# Reshaping a minibinder against a Saccharopolyspora DUF2188 protein

The target is a DUF2188 domain-containing protein from Saccharopolyspora.

Target sequence: MFEPVARWFAGVSDWHPLALYEIVLERNGPKWQVTYLMHGEQHARIGFESEADARRDVEYLMSRGPAGEQWHEAYPDR

Starting binder: GRVVRIPKAAFFRFLRRFLPEPLVEIAERRDFELGDPDRPVRVRNAPGELTVTLELPDEPASSLVKSLIRLVDSQ

Co-folded model of the target and the binder:
Amino acid sequence: MFEPVARWFAGVSDWHPLALYEIVLERNGPKWQVTYLMHGEQHARIGFESEADARRDVEYLMSRGPAGEQWHEAYPDR
Amino acid sequence: GRVVRIPKAAFFRFLRRFLPEPLVEIAERRDFELGDPDRPVRVRNAPGELTVTLELPDEPASSLVKSLIRLVDSQ
């Protein structure tokens, strides 16, 4: 069972209840995955053997990311 | 389901119509999945080509998956 560990958003829109872009880092035991969403729909999921590799590729994606928009990490919430 | 082998250049040229360039660059080096998490299109990297495994649903599919099916059928 994959559990989310971290999540990032870009491109929040008032006319759309979901962010334009979202990245979710998840873990299931020794396996890691990154899910990329557009407008709240999953478009791609990439598997990784370690958290370090997954986070490195997430940072690359955000630094070069779509539309050049500033990414924000979701903070823990109630 | 179907299993097809597609040259990398053709597949990633197609994929750039749907995904941003940095995500495609990451995908070029790893195995990945596209589309609905319940019925994903699975892509396995191999030297020079990709092995694409897909279920052909008789239900509506995403624009990406519909376009991918047309690409596969044109091979």

All structures and outcomes here are computed rather than measured, so real binding may differ.

## The binder's second helix and its flanks

The first step makes L23I and R29K in the binder's second helix and R30M in the following loop. L23 rests on target Y36 and L61, R29 has no stable partner, and R30 lies against target I46 and F48 while forming a salt bridge with target D57. The modelled interface deteriorates, so the starting design remains the baseline. I23 and M30 keep the hydrophobic contacts, but the salt bridge disappears and binder F32 loses its packing against target I46. No single mutation can be blamed.

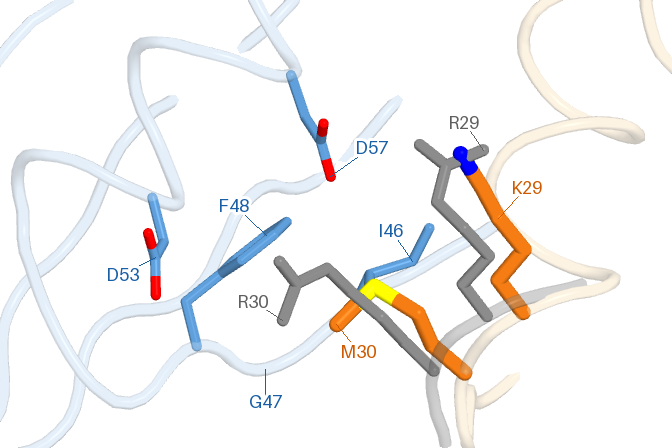
R30M and R29K near target I46, F48 and D57, with old side chains gray, new ones orange and target residues blue. Only one of the repeated predictions is pictured each time, with dashes for its possible hydrogen bonds; only those that persist from model to model count as bonds in the text.

Next come L19K, at a loop residue grazing target H43 and A44, and E33P, at a strand residue whose backbone hydrogen-bonds to that of target R45. The pair is predicted to be strongly deleterious, and no reliable binding pose emerges. Proline lacks an amide hydrogen and may disrupt the strand pairing, though the lysine could also contribute.

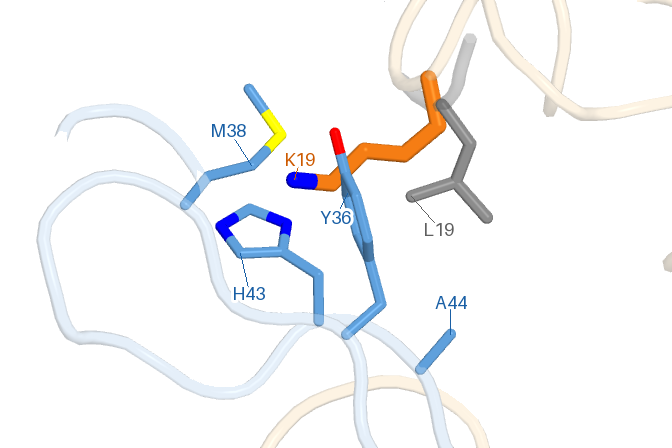
L19K, overlaid on the baseline pose, near target M38, H43 and A44.

A27L enlarges a helix residue that just reaches target I46, while R30N shortens the arginine spanning target I46, F48 and D57. Predicted affinity increases, and both mutations enter the baseline. L27 and N30 each contact target I46, and binder E33, G35 and P37 gain contacts with target R45. Leucine plausibly covers the hydrophobic surface better, and this combination manages without the R30 salt bridge.

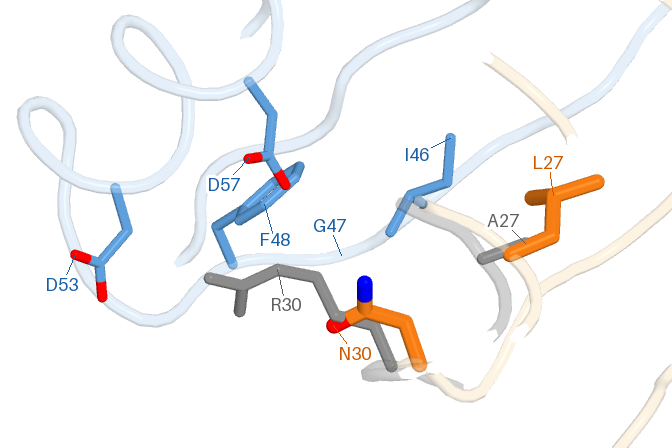
A27L and R30N beside target I46, F48 and D57.

The following step combines E25K, P37I and L64M. Binder E25 packs against and hydrogen-bonds to target Y60, loop residue P37 touches target R45, and L64 in the third helix has no lasting contact. The variant comes out behind in the prediction. Although I37 retains target R45 and M64 reaches target H43, K25 only brushes target Y60, and binder E33 and G35 lose contacts with target R45. Either loss could matter.

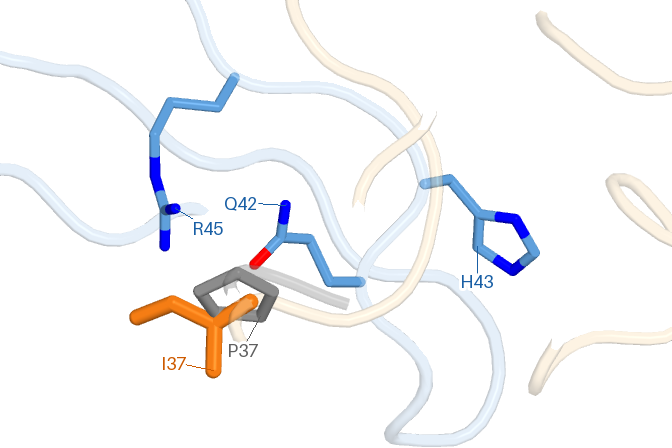
P37I near target Q42, H43 and R45.

L27E replaces the leucine lying on target I46, and L64F enlarges the unengaged third-helix residue. Predicted affinity decreases sharply, leaving no trustworthy pose. A carboxylate against a hydrophobic side chain is a likely cause, although the mutations are not separated.

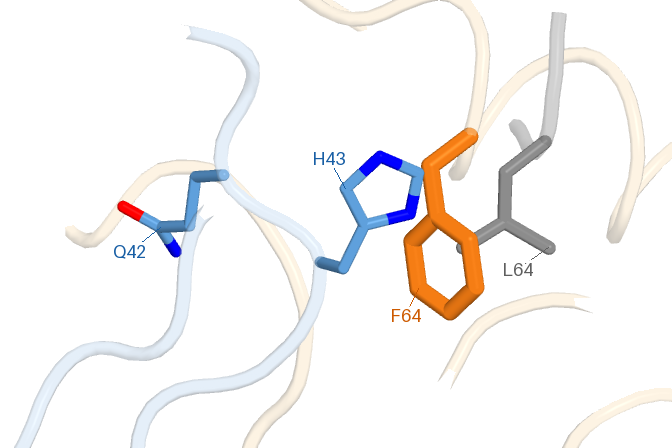
L64F near target Q42 and H43.

P22T, L27F and E33W then arrive together. Binder P22 contacts target Y60 and R64, L27 covers target I46, and E33 now has a salt bridge to target R45 as well as its backbone bond. The modelled interface deteriorates markedly. T22 adds target L61 and F27 adds target Y36 and A44, but the salt bridge goes, along with contacts made by binder P20, I26 and G35. The bulky rings may gain partners at their neighbors' expense.

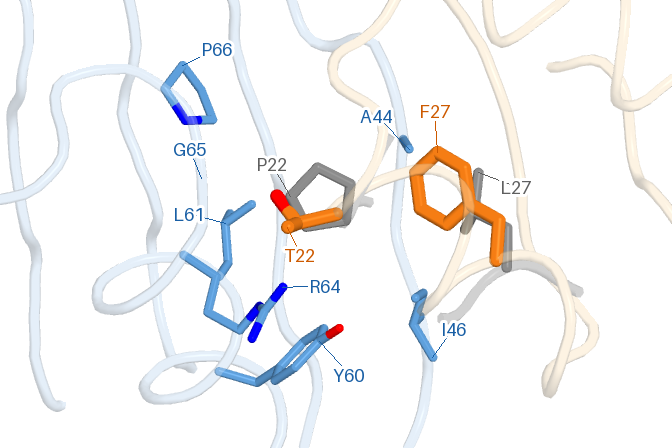
P22T and L27F among target A44, I46, Y60, L61 and R64.

## The patch between target I46 and L61

Binder I26 nestles among target I46, D57, Y60 and L61, with L27 alongside on target I46. With I26R and L27I, the binder is predicted to bind much more weakly. It cannot be placed with confidence, probably because burying arginine in this largely nonpolar site is costly, even beside an aspartate.

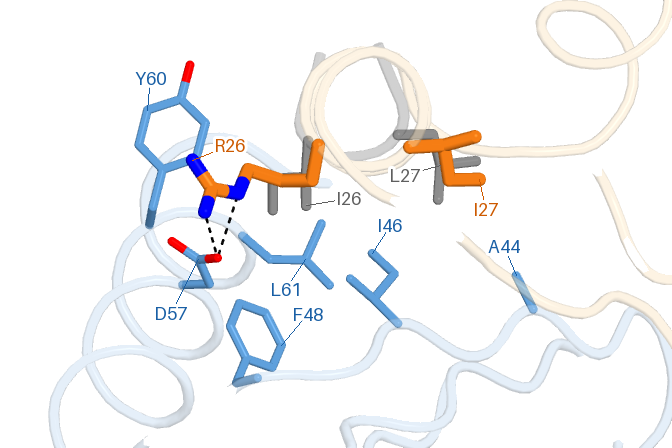
I26R and L27I near target I46, D57, Y60 and L61.

I26V alone trims one carbon from the residue in that site. It is predicted to be neutral and is not kept. V26 loses target I46, while binder N30 gains target F48 and a hydrogen bond to target D57, so gains and losses may cancel.

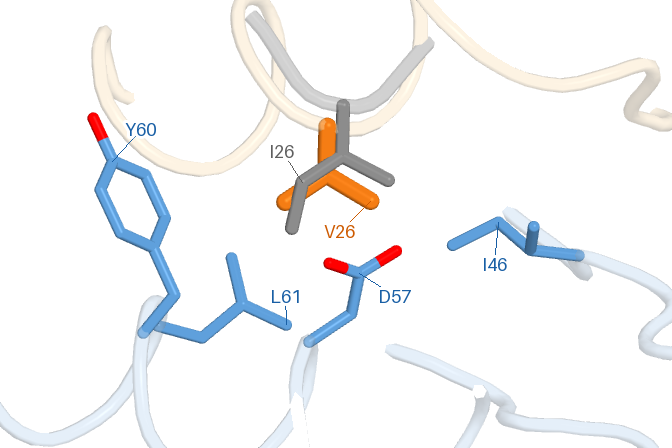
I26V among target I46, D57, Y60 and L61.

## The binder's loops and the helix between them

L19I moves the branch point of a loop side chain that lightly touches target M38. Predicted affinity decreases. I19 settles against that methionine, but binder P20, P22 and L23 lose target Y36, Y60 and L61, respectively. Branching nearer the backbone may shift the adjoining helix.

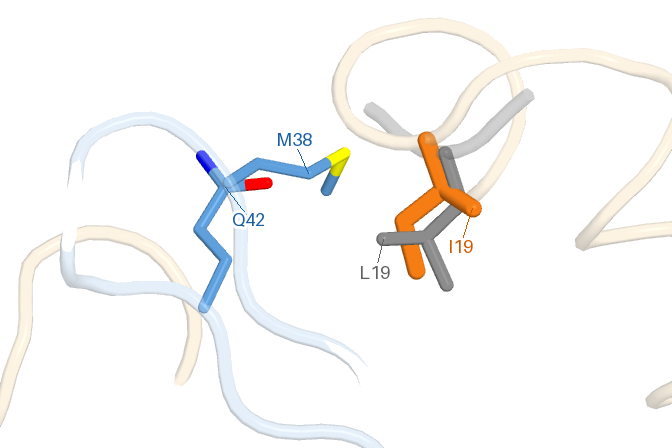
L19I near target M38 and Q42.

G35L and P37Q alter the loop after the binder's pairing strand. The G35 backbone hydrogen-bonds to target H43 and R45, and P37 leans on the latter. The prediction is essentially unchanged, and the baseline stays. L35 packs against both target residues while Q37 has no consistent partner, apparently an even trade.

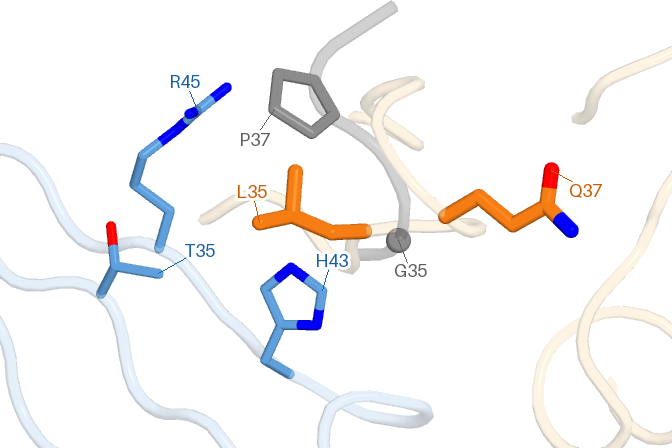
G35L and P37Q near target T35, H43 and R45.

P20D, D31F and S62L all fall in loops. P20 sits on target Y36, D31 skims target I46 and G47, and S62 skims target E41. The combination comes out far behind in the prediction, without a dependable pose. Swapping a rigid, nonpolar ring for a charge beside tyrosine is one possible explanation.

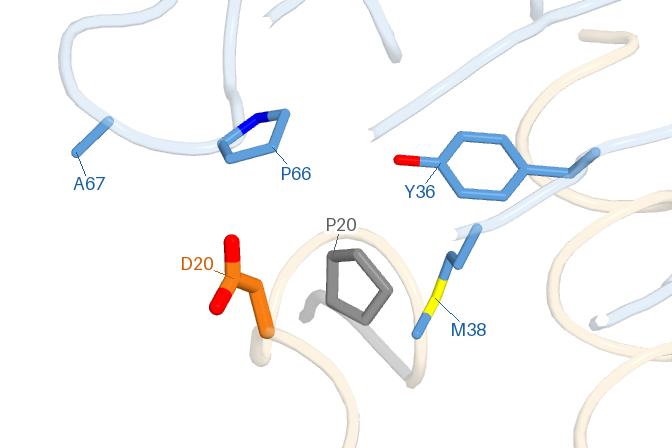
P20D, overlaid on the baseline pose, near target Y36, M38 and P66.

Another step joins I26T, N30H and L64I. Beforehand, I26 fills the patch between target I46 and L61, N30 touches target I46, and L64 is unengaged. This binder is predicted to bind more weakly. H30 adds target F48 and a hydrogen bond to target D57, but T26 keeps only that aspartate. Since the similarly sized valine is tolerated, threonine's polarity is a reasonable suspect.

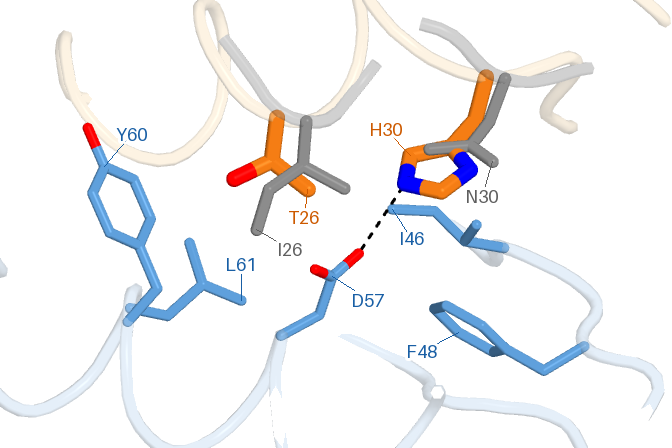
I26T and N30H among target I46, F48, D57, Y60 and L61.

L23I returns with P37G, changing the leucine on target Y36 and L61 and the proline on target R45. The pair is predicted to be deleterious. I23 keeps its partners, but target R45 loses its salt bridge to binder E33 and its hydrogen bond to binder G35. A looser loop may be responsible, though both variants carrying L23I have fallen behind.

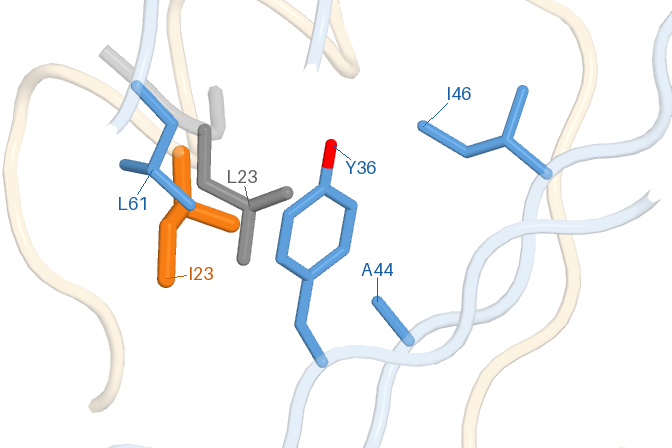
L23I near target Y36, A44, I46 and L61.

## The pairing strand and its neighbors

F32E puts a charge on a binder strand residue that only grazes target R45 and I46. Predicted affinity decreases steeply, and no credible pose remains. Such light contacts hardly explain this; the ring may support the binder's own fold or shield the hydrophobic patch.

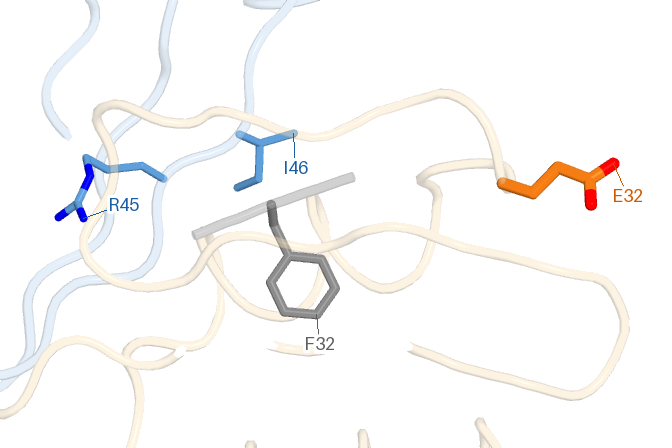
F32E, overlaid on the baseline pose, beside target R45 and I46.

I26K, E33V and L34S change the isoleucine in the hydrophobic patch, the glutamate paired with target R45 and the leucine on target A44. Together they are predicted to be severely deleterious, with no convincing placement on the target. A buried charge, a missing salt bridge and reduced hydrophobic packing could each contribute.

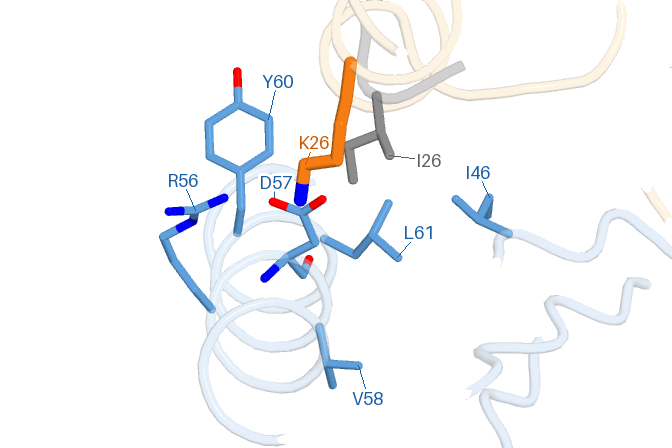
I26K, overlaid on the baseline pose, among target I46, D57, Y60 and L61.

D36G removes a loop side chain that brushes target R45. It comes with L50D in another loop and L71F in the third helix, where neither leucine steadily contacts the target. The modelled interface improves, making this the baseline. Binder G35 gains a backbone hydrogen bond to target Q42 and binder L64 meets target H43, although E33 loses its salt bridge and L34 its packing. Glycine may let the loop settle differently, but D50 and F71, still off the interface, could act indirectly.

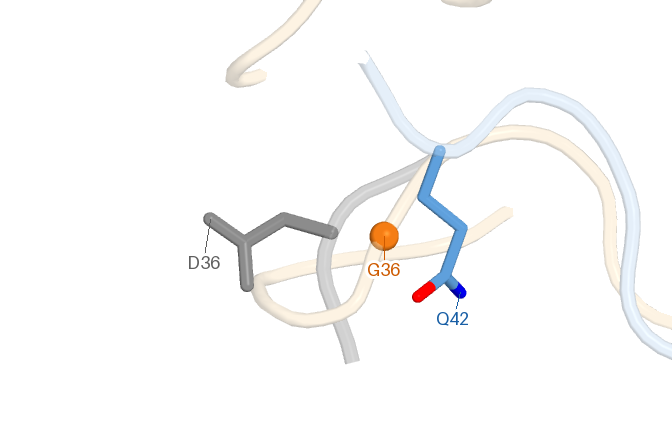
D36G beside target Q42.

## The target helix and the interface rim

I26V is tried again on this baseline, where I26 contacts target D57, Y60 and L61. The variant is predicted to bind more tightly and becomes the baseline. V26 retains those partners, binder P20 gains target M38, and binder L23 and L27 reach target A44. The smaller side chain may let the helix sit closer. Its earlier neutrality suggests that the benefit depends on the surrounding sequence.

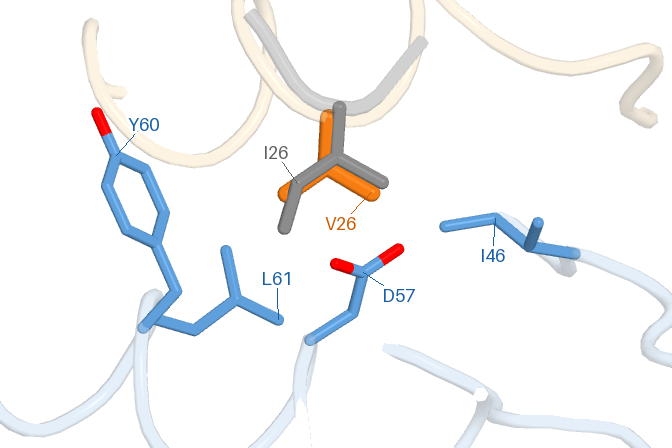
I26V near target I46, D57, Y60 and L61.

P20Q replaces the proline on target Y36 and M38, and G36F the glycine skimming target Q42. The modelled interface deteriorates substantially. Q20 trades its old partners for target P66 and a hydrogen bond to target Y21, F36 meets target E41, and binder L64 leaves target H43. The new contacts apparently cannot offset lost packing or altered loop shapes.

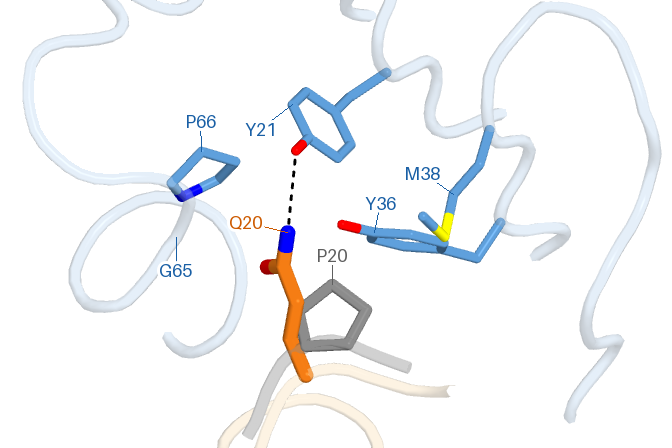
P20Q among target Y21, Y36, M38 and P66.

F18L, E25K and L64F each affect a different helix. F18 grazes target M38, E25 hydrogen-bonds to target Y60, and L64 rests on target H43. Predicted affinity holds about level, and the baseline is retained. All three keep their partners, though K25 lacks the hydrogen bond. That bond thus seems dispensable here, and the tolerance of F64 points toward L27E as the problem in their earlier pairing.

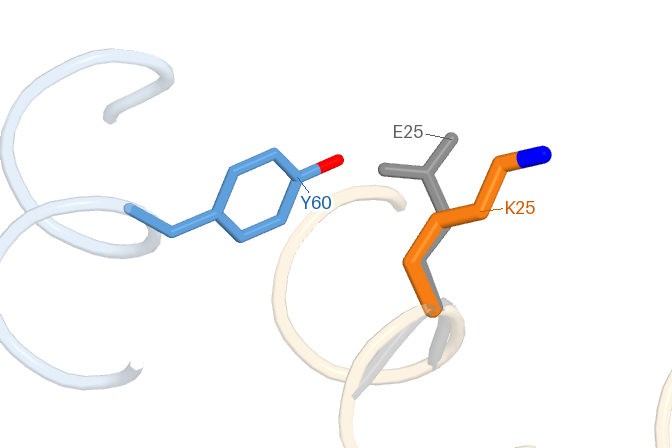
E25K beside target Y60.

## The whole interface

The best design carries I26V, A27L, R30N, D36G, L50D and L71F. It comes out far ahead of the start in the prediction, with a confidently modelled interface.

Final binder: GRVVRIPKAAFFRFLRRFLPEPLVEVLERNDFELGGPDRPVRVRNAPGEDTVTLELPDEPASSLVKSLIRFVDSQ

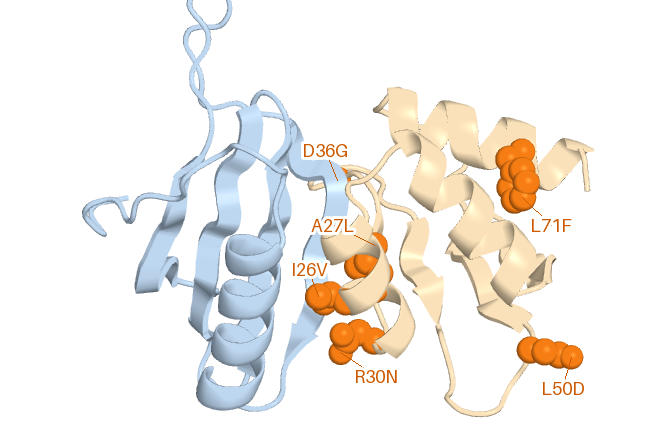
The final complex, with the target pale blue, the binder pale orange and side chains that differ from the start as orange spheres.

The predictions favor a helix that presents aliphatic side chains to target Y36, A44, I46, Y60 and L61: leucine at binder positions 23 and 27, and valine or isoleucine at 26. Every variant with a charged or polar residue at 26 or 27 falls behind, though always alongside other mutations. Around this core, they favor keeping binder L19, P20 against target Y36 and M38, and the nonpolar ring of binder F32. Polar residues suit the edge, where binder E25 meets target Y60, binder R29 pairs with target D57 and binder N30 touches target I46.

The predictions also favor backbone hydrogen bonds from binder positions 33 and 35 to target R45 and H43, with glycine at binder position 36 and a hydrophobic residue at 64. The clearest changes to avoid are isoleucine at 19 and a negative charge at 32, each tested alone. Evidence from combined mutations also argues against polar replacements for P20, isoleucine at 23, proline at 33, and large aromatic rings at 27, 33 or 36.